A methionine, greasy and flexible, lay at the heart of this binding site, in a hydrophobic strip bordered by glutamates and lysines. The target was a rubrerythrin diiron-binding domain-containing protein from Bacteria division WOR-3, and the binder was a 63-residue minibinder. Every structure and binding effect here was predicted by computer, not measured at the bench.

Target sequence: MAELRSISDLLEVAIRVERCLLDFYKKMRDQIEHSYGRDQFDSLASEEQTHVVMLRRFLDGIGEDEDGFRLKRGQVKSQNGLVSHAMRVFSRAEEMTRTDDALEALSIGMELEMESIFYFTELHDMFQGEQQDLIAHILKNEKSHLLRLIAMTKKTEF

Starting binder sequence: SKRRQKRILLRLAKRFARKLKGYITKEEMREILSVLADDDDDDDPGLTDEEIEEIIEEILRNQ

Here is the predicted structure of the unmutated complex.
């Protein structure tokens, strides 16, 4: 029987998901010539950095209550779904090494945000109270990132 | 390339809306699909608000 993973392990994966998004947006910022696109990707990167900080504080604040670090057996199946979404973020971000097509770059960003939305939605359901509210805040922000990326695709000058 | 871009956006927006069913609100789904709406005096009209609503209803009905 595989050992149940701790909540801390899932938060570490969440941090890695956010860092993948951060690194992707930094790469796009560095490649974009138009100031509008650069400013948008810089803003997106800054918000992902904030999420990294928030999640690190959350992780550091997990107390000595060892019961809080253990997932219920039913949540093990949900954890496998979480890992699958995180792996898709990691894999898709790595595929993006270079692109000459801004629309392709934006579509990759939208896919990364979609998978992060899946990840944080599932993660949200594993917490209650203030911890759940923190995850909900990040989730809401990731949804807004998807909409901002869509709005950027509607601009002809990018 | 403007026509190709629009076709890609249509495909991506529908794909994302379907995959995000149950994870986003109906208003958020409508915003995703709104990229398909025609807000220019362009030579290729996009989807109307009514067509967007029909797509949303189709996605939500498919359980």
């Amino acid at each position: 029987m595989a050992e149940l993973r701790s909540i801390s392990d899932l938060l570490e994966v969440a941090i890695r998901v956010e860092r993948c998004l951060l690194d992707f947006y930094k790469k796009m910022r560095d490649q974009i010539e138009h100031s509008y696109g650069r400013d948008q990707f810089d803003s997106l990167a800054s918000e992902e950095q904030t999420h990294v900080v928030m999640l690190r504080r959350f992780l550091d604040g997990i107390g000595e209550d060892e019961d809080g670090f253990r997932l219920k057996r039913g949540q093990v199946k949900s954890q496998n779904g979480l890992v699958s979404h995180a792996m898709r973020v990691f894999s898709r971000a790595e595929e993006m090494t270079r692109t000459d097509d801004a629309l392709e770059a934006l579509s990759i960003g939208m896919e990364l945000e979609m998978e992060s939305i899946f990840y944080f939605t599932e993660l949200h359901d594993m917490f209650q109270g203030e911890q759940q509210d923190l995850i909900a805040h990040i989730l809401k922000n990731e949804k807004s990132h998807l909409l901002r990326l869509i709005a950027m695709t509607k601009k002809t000058e990018f | 390339s403007k026509r190709r871009q629009k076709r890609i956006l249509l495909r991506l927006a529908k794909r994302f809306a379907r995959k995000l069913k149950g994870y986003i609100t109906k208003e958020e789904m409508r915003e995703i699909l709104s990229v398909l709406a025609d807000d220019d005096d362009d030579d290729d009209p996009g989807l109307t608000d009514e067509e967007i609503e029909e797509i949303i209803e189709e996605i939500l009905r498919n359980q």

The binder's first helix covered that methionine, the target's Met114, with Phe16, Lys19 and Leu20. Tyr23, in the following loop, rested against the target's Phe118, while the second helix ran along its Lys143, Leu147 and Ile150. Each mutant was compared with the reference, the best design up to that point. All edits were to the binder.

Changing Ile8 to Val, Leu9 to Asp and Leu20 to Phe gave a poorer predicted binder, with no reliable placement on the target. These first-helix residues had touched the target's Leu103, its Thr153, and its Met114, Ile117 and Phe118, respectively. A charge or a bulkier ring may have fitted those surfaces badly.

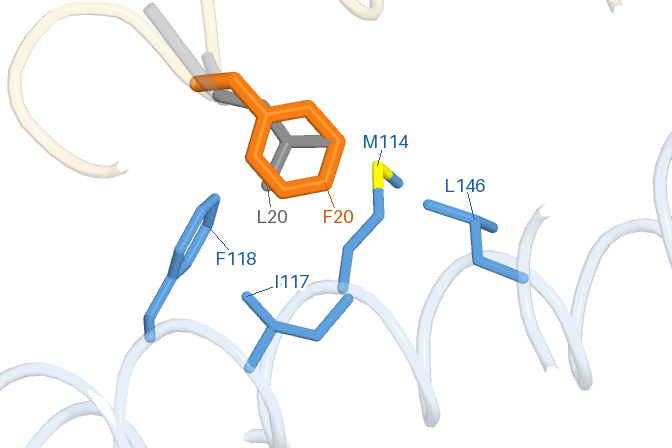
Leu20 to Phe near the target's Met114, Ile117 and Phe118, with the old side chain gray, the new one orange and target residues blue. Here and below, any dashes link polar atoms that lie close in one sampled model; the discussion ignores those that don't recur across predictions.

Leu9 to Glu, Leu20 to Ser and Tyr23 to His were together predicted to impair binding severely. The mutant's position was uncertain. Polar groups had replaced both leucines, and the ring against the target's Phe118 and Thr121 had shrunk, probably leaving too little hydrophobic cover.

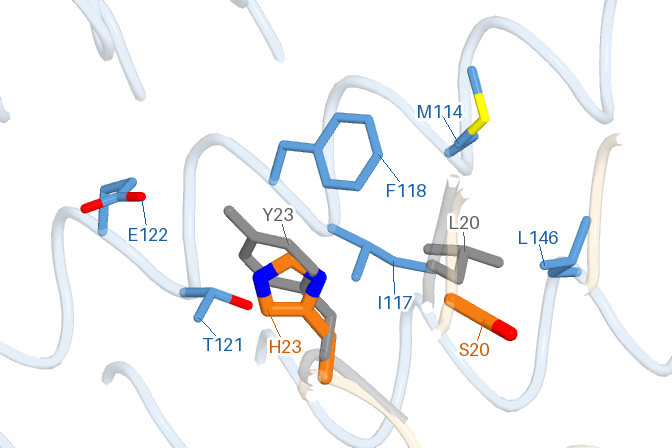
Tyr23 to His and Leu20 to Ser, overlaid on the earlier design's pose, near the target's Met114, Phe118 and Thr121.

With Lys6 to Arg and Lys19 to Arg, the modelled interface improved. Lys19 had touched only the target's Met114, whereas Arg19 also reached Phe118 and formed salt bridges with Glu111 and Glu115. Arginine's long stem and broad charged tip suit a greasy patch with an acidic rim, so this edit was the likelier contributor. Both arginines also approached like charges on the target, Arg6 near Lys154 and Arg19 near Arg88. This mutant became the reference.

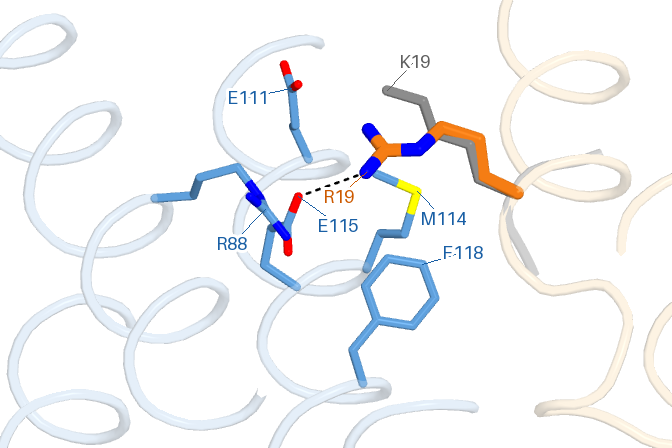
Lys19 to Arg among the target's Arg88, Glu111, Met114, Glu115 and Phe118.

The mutant carrying Arg15 to Lys, Leu20 to Ala and Tyr23 to His came out behind in the prediction. Lys15 preserved the salt bridge to the target's Glu111, and His23 traded Phe118 for hydrogen bonds with Thr121 and Glu122. Ala20 still touched Phe118 but fell short of Met114 and Ile117. The new polar contacts apparently did not repay the lost packing.

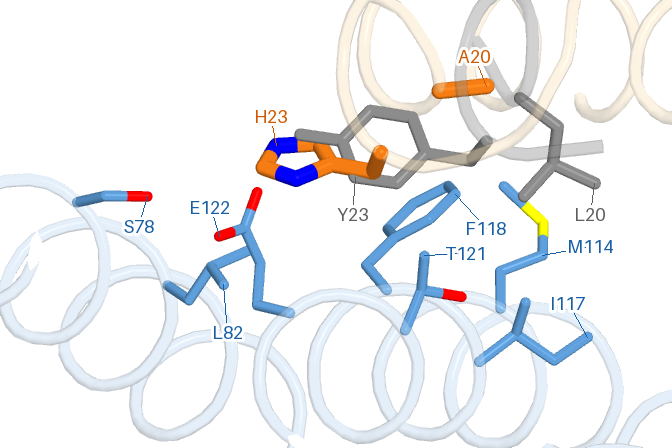
Tyr23 to His and Leu20 to Ala beside the target's Met114, Ile117, Phe118, Thr121 and Glu122.

Lys14 to Ile and Phe16 to Ile left predicted binding essentially unchanged. Neither residue at position 14 engaged the target steadily. Ile16 let go of the target's Glu111 but held Met110, Met114 and Leu146, suggesting that this hydrophobic spot did not require a ring. The reference stayed.

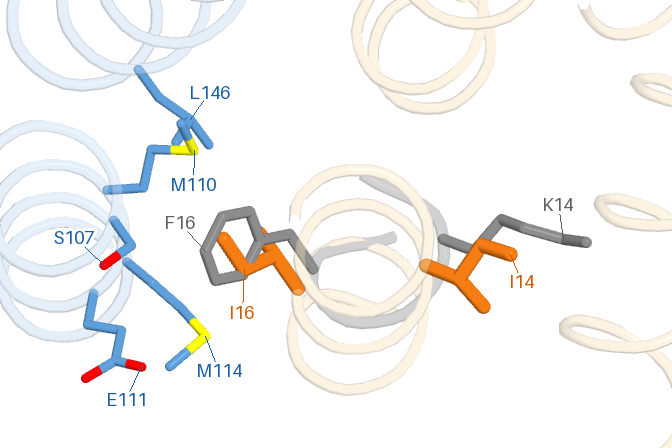
Phe16 to Ile and Lys14 to Ile, with the target's Met110, Met114 and Leu146.

Combining Lys2 to Tyr, Arg19 to Tyr and Ala37 to Glu made a much poorer predicted binder, which could not be placed with confidence. Lys2 had only grazed the target, and Ala37 had bonded through its backbone. Suspicion therefore fell on Tyr19, which lacked the charge to pair with the target's Glu111 and Glu115.

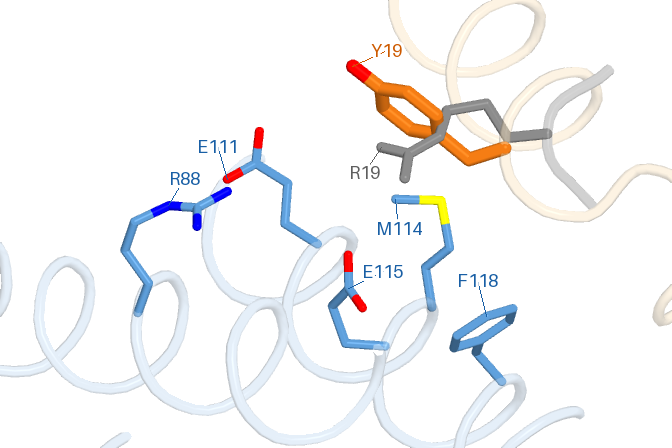
Arg19 to Tyr near the target's Glu111, Met114 and Glu115.

After Arg6 to Tyr and Ala37 to Glu, the prediction hardly moved. Tyr6 removed a like charge beside the target's Lys154 but only brushed it. Glu37, in a loop, kept the backbone hydrogen bond to that lysine, so it was unlikely to explain the previous mutant's decline alone.

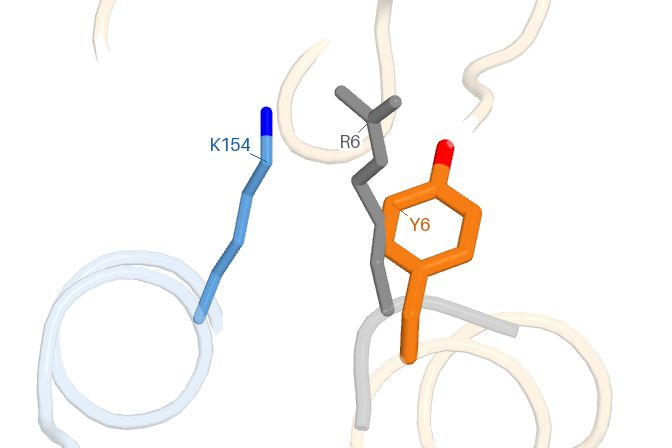
Arg6 to Tyr beside the target's Lys154.

The modelled interface deteriorated sharply with Phe16 to Tyr, Leu20 to Ala and Val35 to Ala. No dependable pose emerged. The edits added a hydroxyl where the target offered methionines and trimmed hydrophobic side chains on both helices, including the valine against its Ile150 and Ala151. Any of these could have contributed.

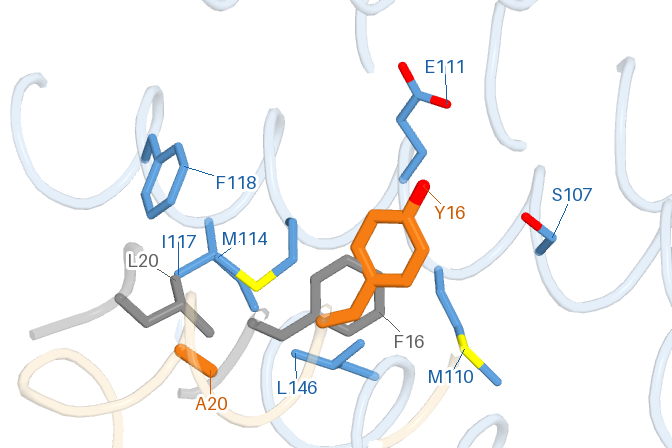
Phe16 to Tyr and Leu20 to Ala facing the target's Met110, Met114, Ile117 and Phe118.

Gln5 to His and Glu28 to Asp fell far behind in the prediction, and the binding arrangement was unresolved. Gln5 had hydrogen-bonded to the target's backbone at Thr153 and Thr156, and Glu28 had formed a salt bridge from the second helix to Lys143. Aspartate keeps the charge but is shorter and less comfortable in a helix, which may have mattered.

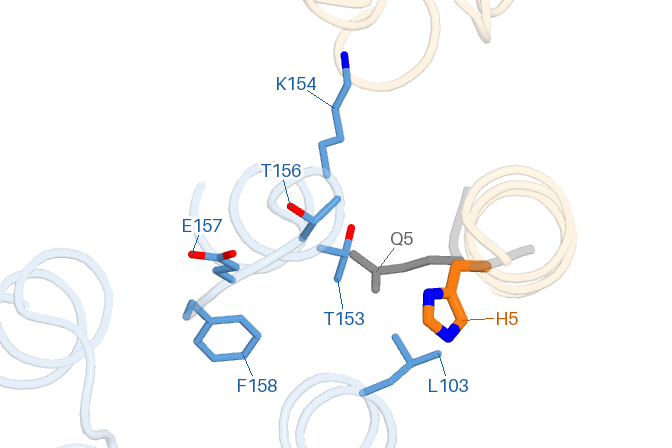
Gln5 to His near the target's Leu103, Thr153 and Thr156.

Arg19 to Phe, Tyr23 to Asn and Glu31 to Ile were predicted to impair binding greatly. Without a trustworthy pose, only the old contacts offered clues. Position 19 lost its charge and position 23 its ring, both beside the target's Phe118, while the effect of an isoleucine next to Leu147 remained unknown.

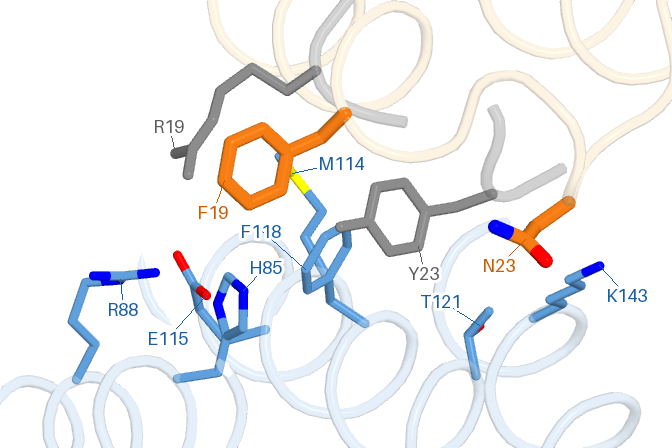
Arg19 to Phe and Tyr23 to Asn around the target's Glu115, Phe118 and Thr121.

Swapping Leu9 to Phe, Arg15 to Val and Phe16 to His produced a far poorer predicted binder. Phe9 kept the leucine's partners, but Val15 lost the salt bridge to the target's Glu111, and His16 retained only Met110 and Met114. Polar histidine was plausibly a poor match for that greasy surface.

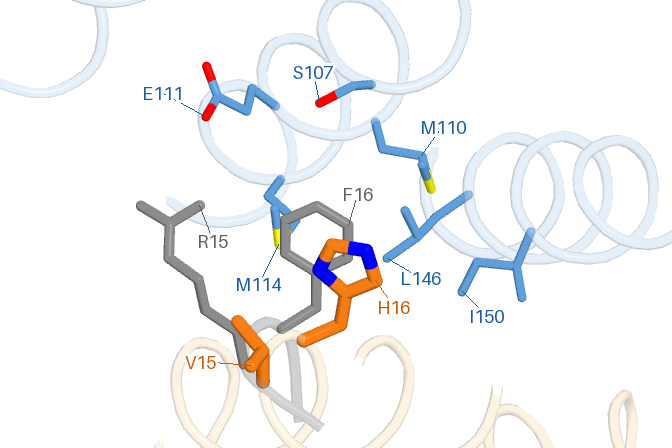
Phe16 to His and Arg15 to Val near the target's Met110, Glu111, Met114 and Leu146.

For Leu9 to Val, Arg15 to Leu and Leu20 to Phe, the modelled interface deteriorated badly, leaving no clear docking position. Leu15 could not pair with the target's Glu111, and Phe20 again put a rigid ring where leucine had fitted. Their separate effects could not be told apart.

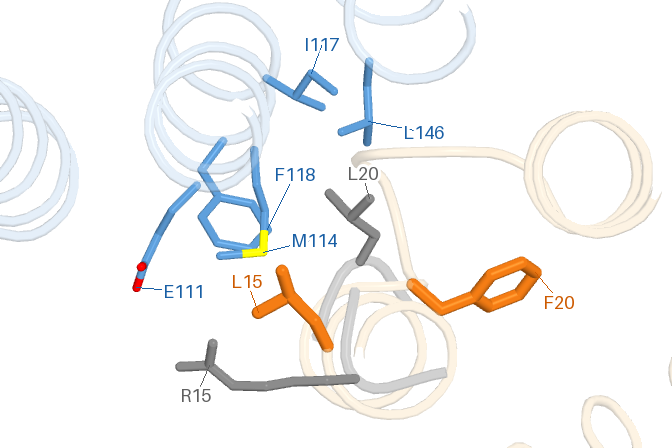
Leu20 to Phe and Arg15 to Leu, superimposed on the earlier design's pose, near the target's Glu111, Met114 and Phe118.

Leu36 to Arg and Asp38 to Ser came out behind in the prediction. Both original residues, around the end of the second helix, had lightly touched the target's Lys154. Arg36 now lay against it and Ser38 made no lasting contact. Adding a positive charge and removing a negative one beside a lysine was probably unfavorable.

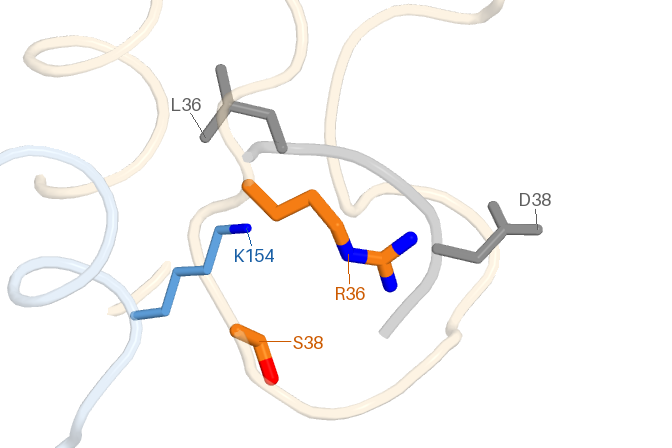
Leu36 to Arg and Asp38 to Ser near the target's Lys154.

The combination of Lys2 to Glu, Arg19 to His and Ala37 to Ser was predicted to impair binding heavily. Its placement was doubtful. Histidine, shorter than arginine and mostly uncharged, seemed ill equipped to reach the target's glutamates.

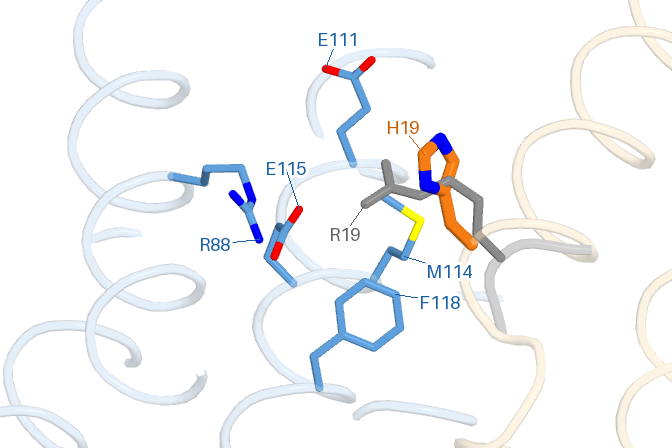
Arg19 to His near the target's Glu111, Met114 and Glu115.

Gln5 to Met, Phe16 to Val and Arg19 to Trp yielded a much poorer predicted binder, without a credible pose. Methionine could not supply the glutamine's hydrogen bonds, valine offered less bulk against the target's methionines, and tryptophan could form no salt bridge.

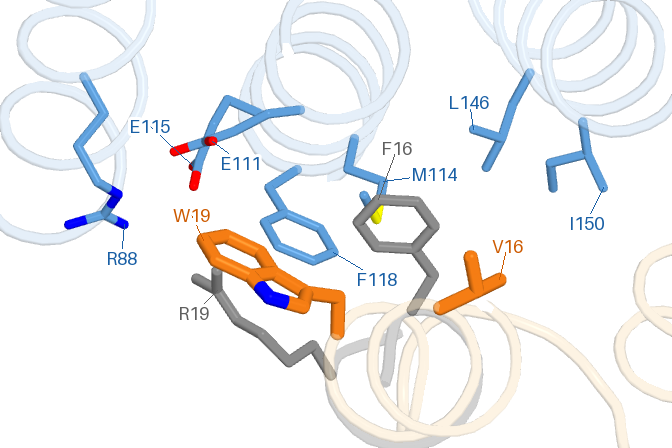
Arg19 to Trp and Phe16 to Val near the target's Met114, Glu115 and Leu146.

With Arg11 to Glu, Phe16 to Ile and Ile32 to Tyr, the design came out far ahead in the prediction. Ile32 had touched only the target's Leu147. Tyr32 spread across Lys143, Leu146, Leu147 and Ile150 and hydrogen-bonded to the backbone of Lys143. Ile16 shifted from the methionines to Ile150, while position 11 stayed clear of the target. Since Ile16 had been part of a neutral mutant earlier, the tyrosine was the likeliest source of the gain, though it was never tested alone. All three edits entered the reference.

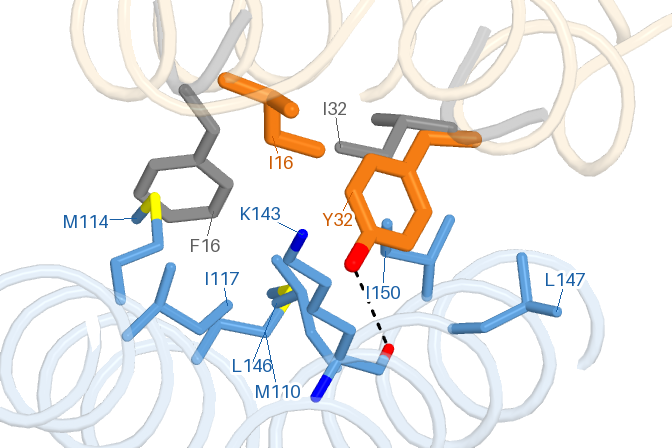
Ile32 to Tyr and Phe16 to Ile against the target's Lys143, Leu146, Leu147 and Ile150.

The modelled interface deteriorated markedly after Tyr23 to Asn and Ala37 to Tyr. Asn23 still touched the target's Phe118 and gained a backbone hydrogen bond to Lys143, but lost Thr121. Tyr37, like the alanine, only skimmed Lys154. Losing the ring at position 23 may have mattered, but the contacts did not explain so large a drop.

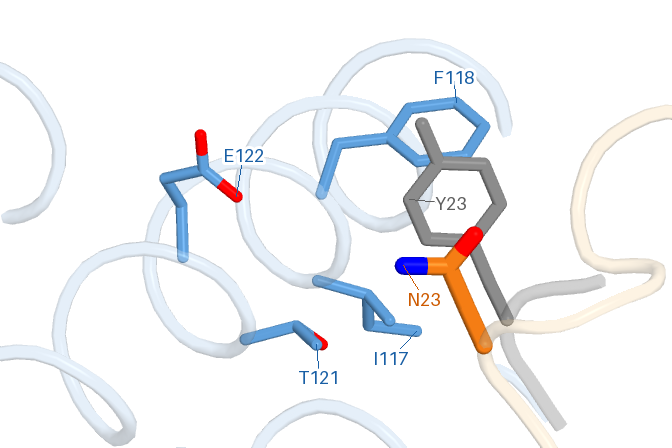
Tyr23 to Asn beside the target's Phe118, Thr121 and Glu122.

Ile8 to Arg, Leu9 to Ala and Leu36 to Phe were predicted to improve binding. Arg8 gave up the target's Phe158 but stayed against Leu103 and added a salt bridge to Asp101. Ala9 touched Thr153 instead of Lys154, and Phe36 took over the leucine's contact with Ile150. Elsewhere, Ile16 regained Met114 and Leu146, while Arg19 lost its bridge to Glu111. The smaller alanine may have let the first helix settle differently. This became the reference.

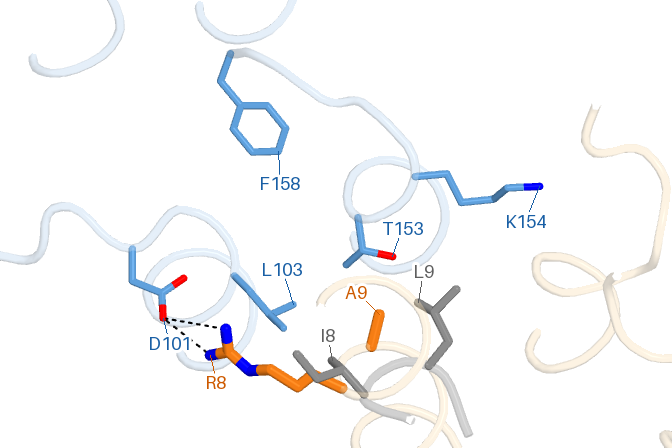
Ile8 to Arg and Leu9 to Ala near the target's Asp101, Leu103 and Thr153.

Gln5 to Leu, Arg8 to Glu and Leu12 to Ile finished about level in the prediction. Position 5 only grazed the target's Leu103 either way, and Ile12 traded Met110 for Leu103 while keeping Ser107. Glu8 still lay against Leu103 but lost the Asp101 salt bridge, suggesting that this bridge was not essential. The reference was kept.

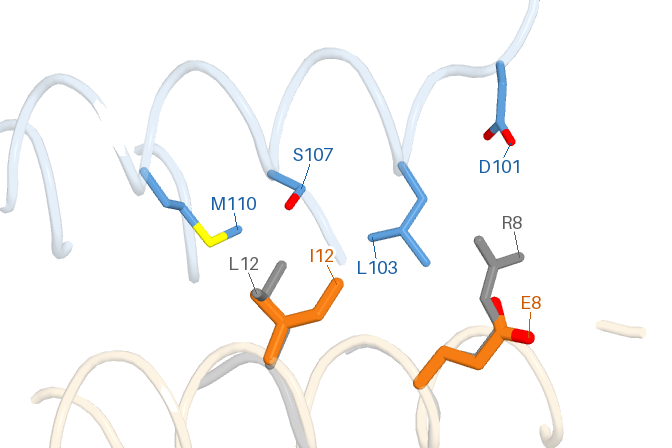
Leu12 to Ile and Arg8 to Glu near the target's Asp101, Leu103, Ser107 and Met110.

That reference was the best design overall, a far better predicted binder than the start, with a confidently modelled interface. It carried Arg6, Arg8, Ala9, Glu11, Ile16, Arg19, Tyr32 and Phe36 as its changes.

Final binder sequence: SKRRQRRRALELAKRIARRLKGYITKEEMREYLSVFADDDDDDDPGLTDEEIEEIIEEILRNQ

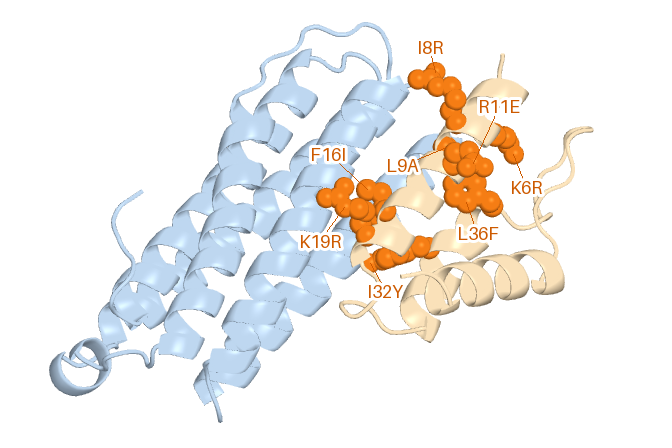
The final complex, with the target pale blue, the binder pale orange and side chains differing from the start as orange spheres.

Because edits came in groups, the lessons for single positions remained inferences. The predictions favored hydrophobic cover for the target's Met110, Met114, Ile117 and Phe118: Ile or Phe at binder position 16, Leu at 20 and Tyr at 23. At the rim, they favored Arg19 reaching the target's Glu115, and retained Glu28 against its Lys143. On the second helix, they favored Tyr32, with a ring for the target's Leu146, Leu147 and Ile150 and a hydroxyl suited to hydrogen bonding, supported by hydrophobic residues at 35 and 36. Positions 6, 8, 11 and 14 looked more forgiving.

The predictions argued against aromatic replacements for Arg19, resizing Leu20, smaller polar residues at 23, more polar rings at 16, acids at 9, uncharged residues at 15, and a positive charge at 36 beside the target's Lys154.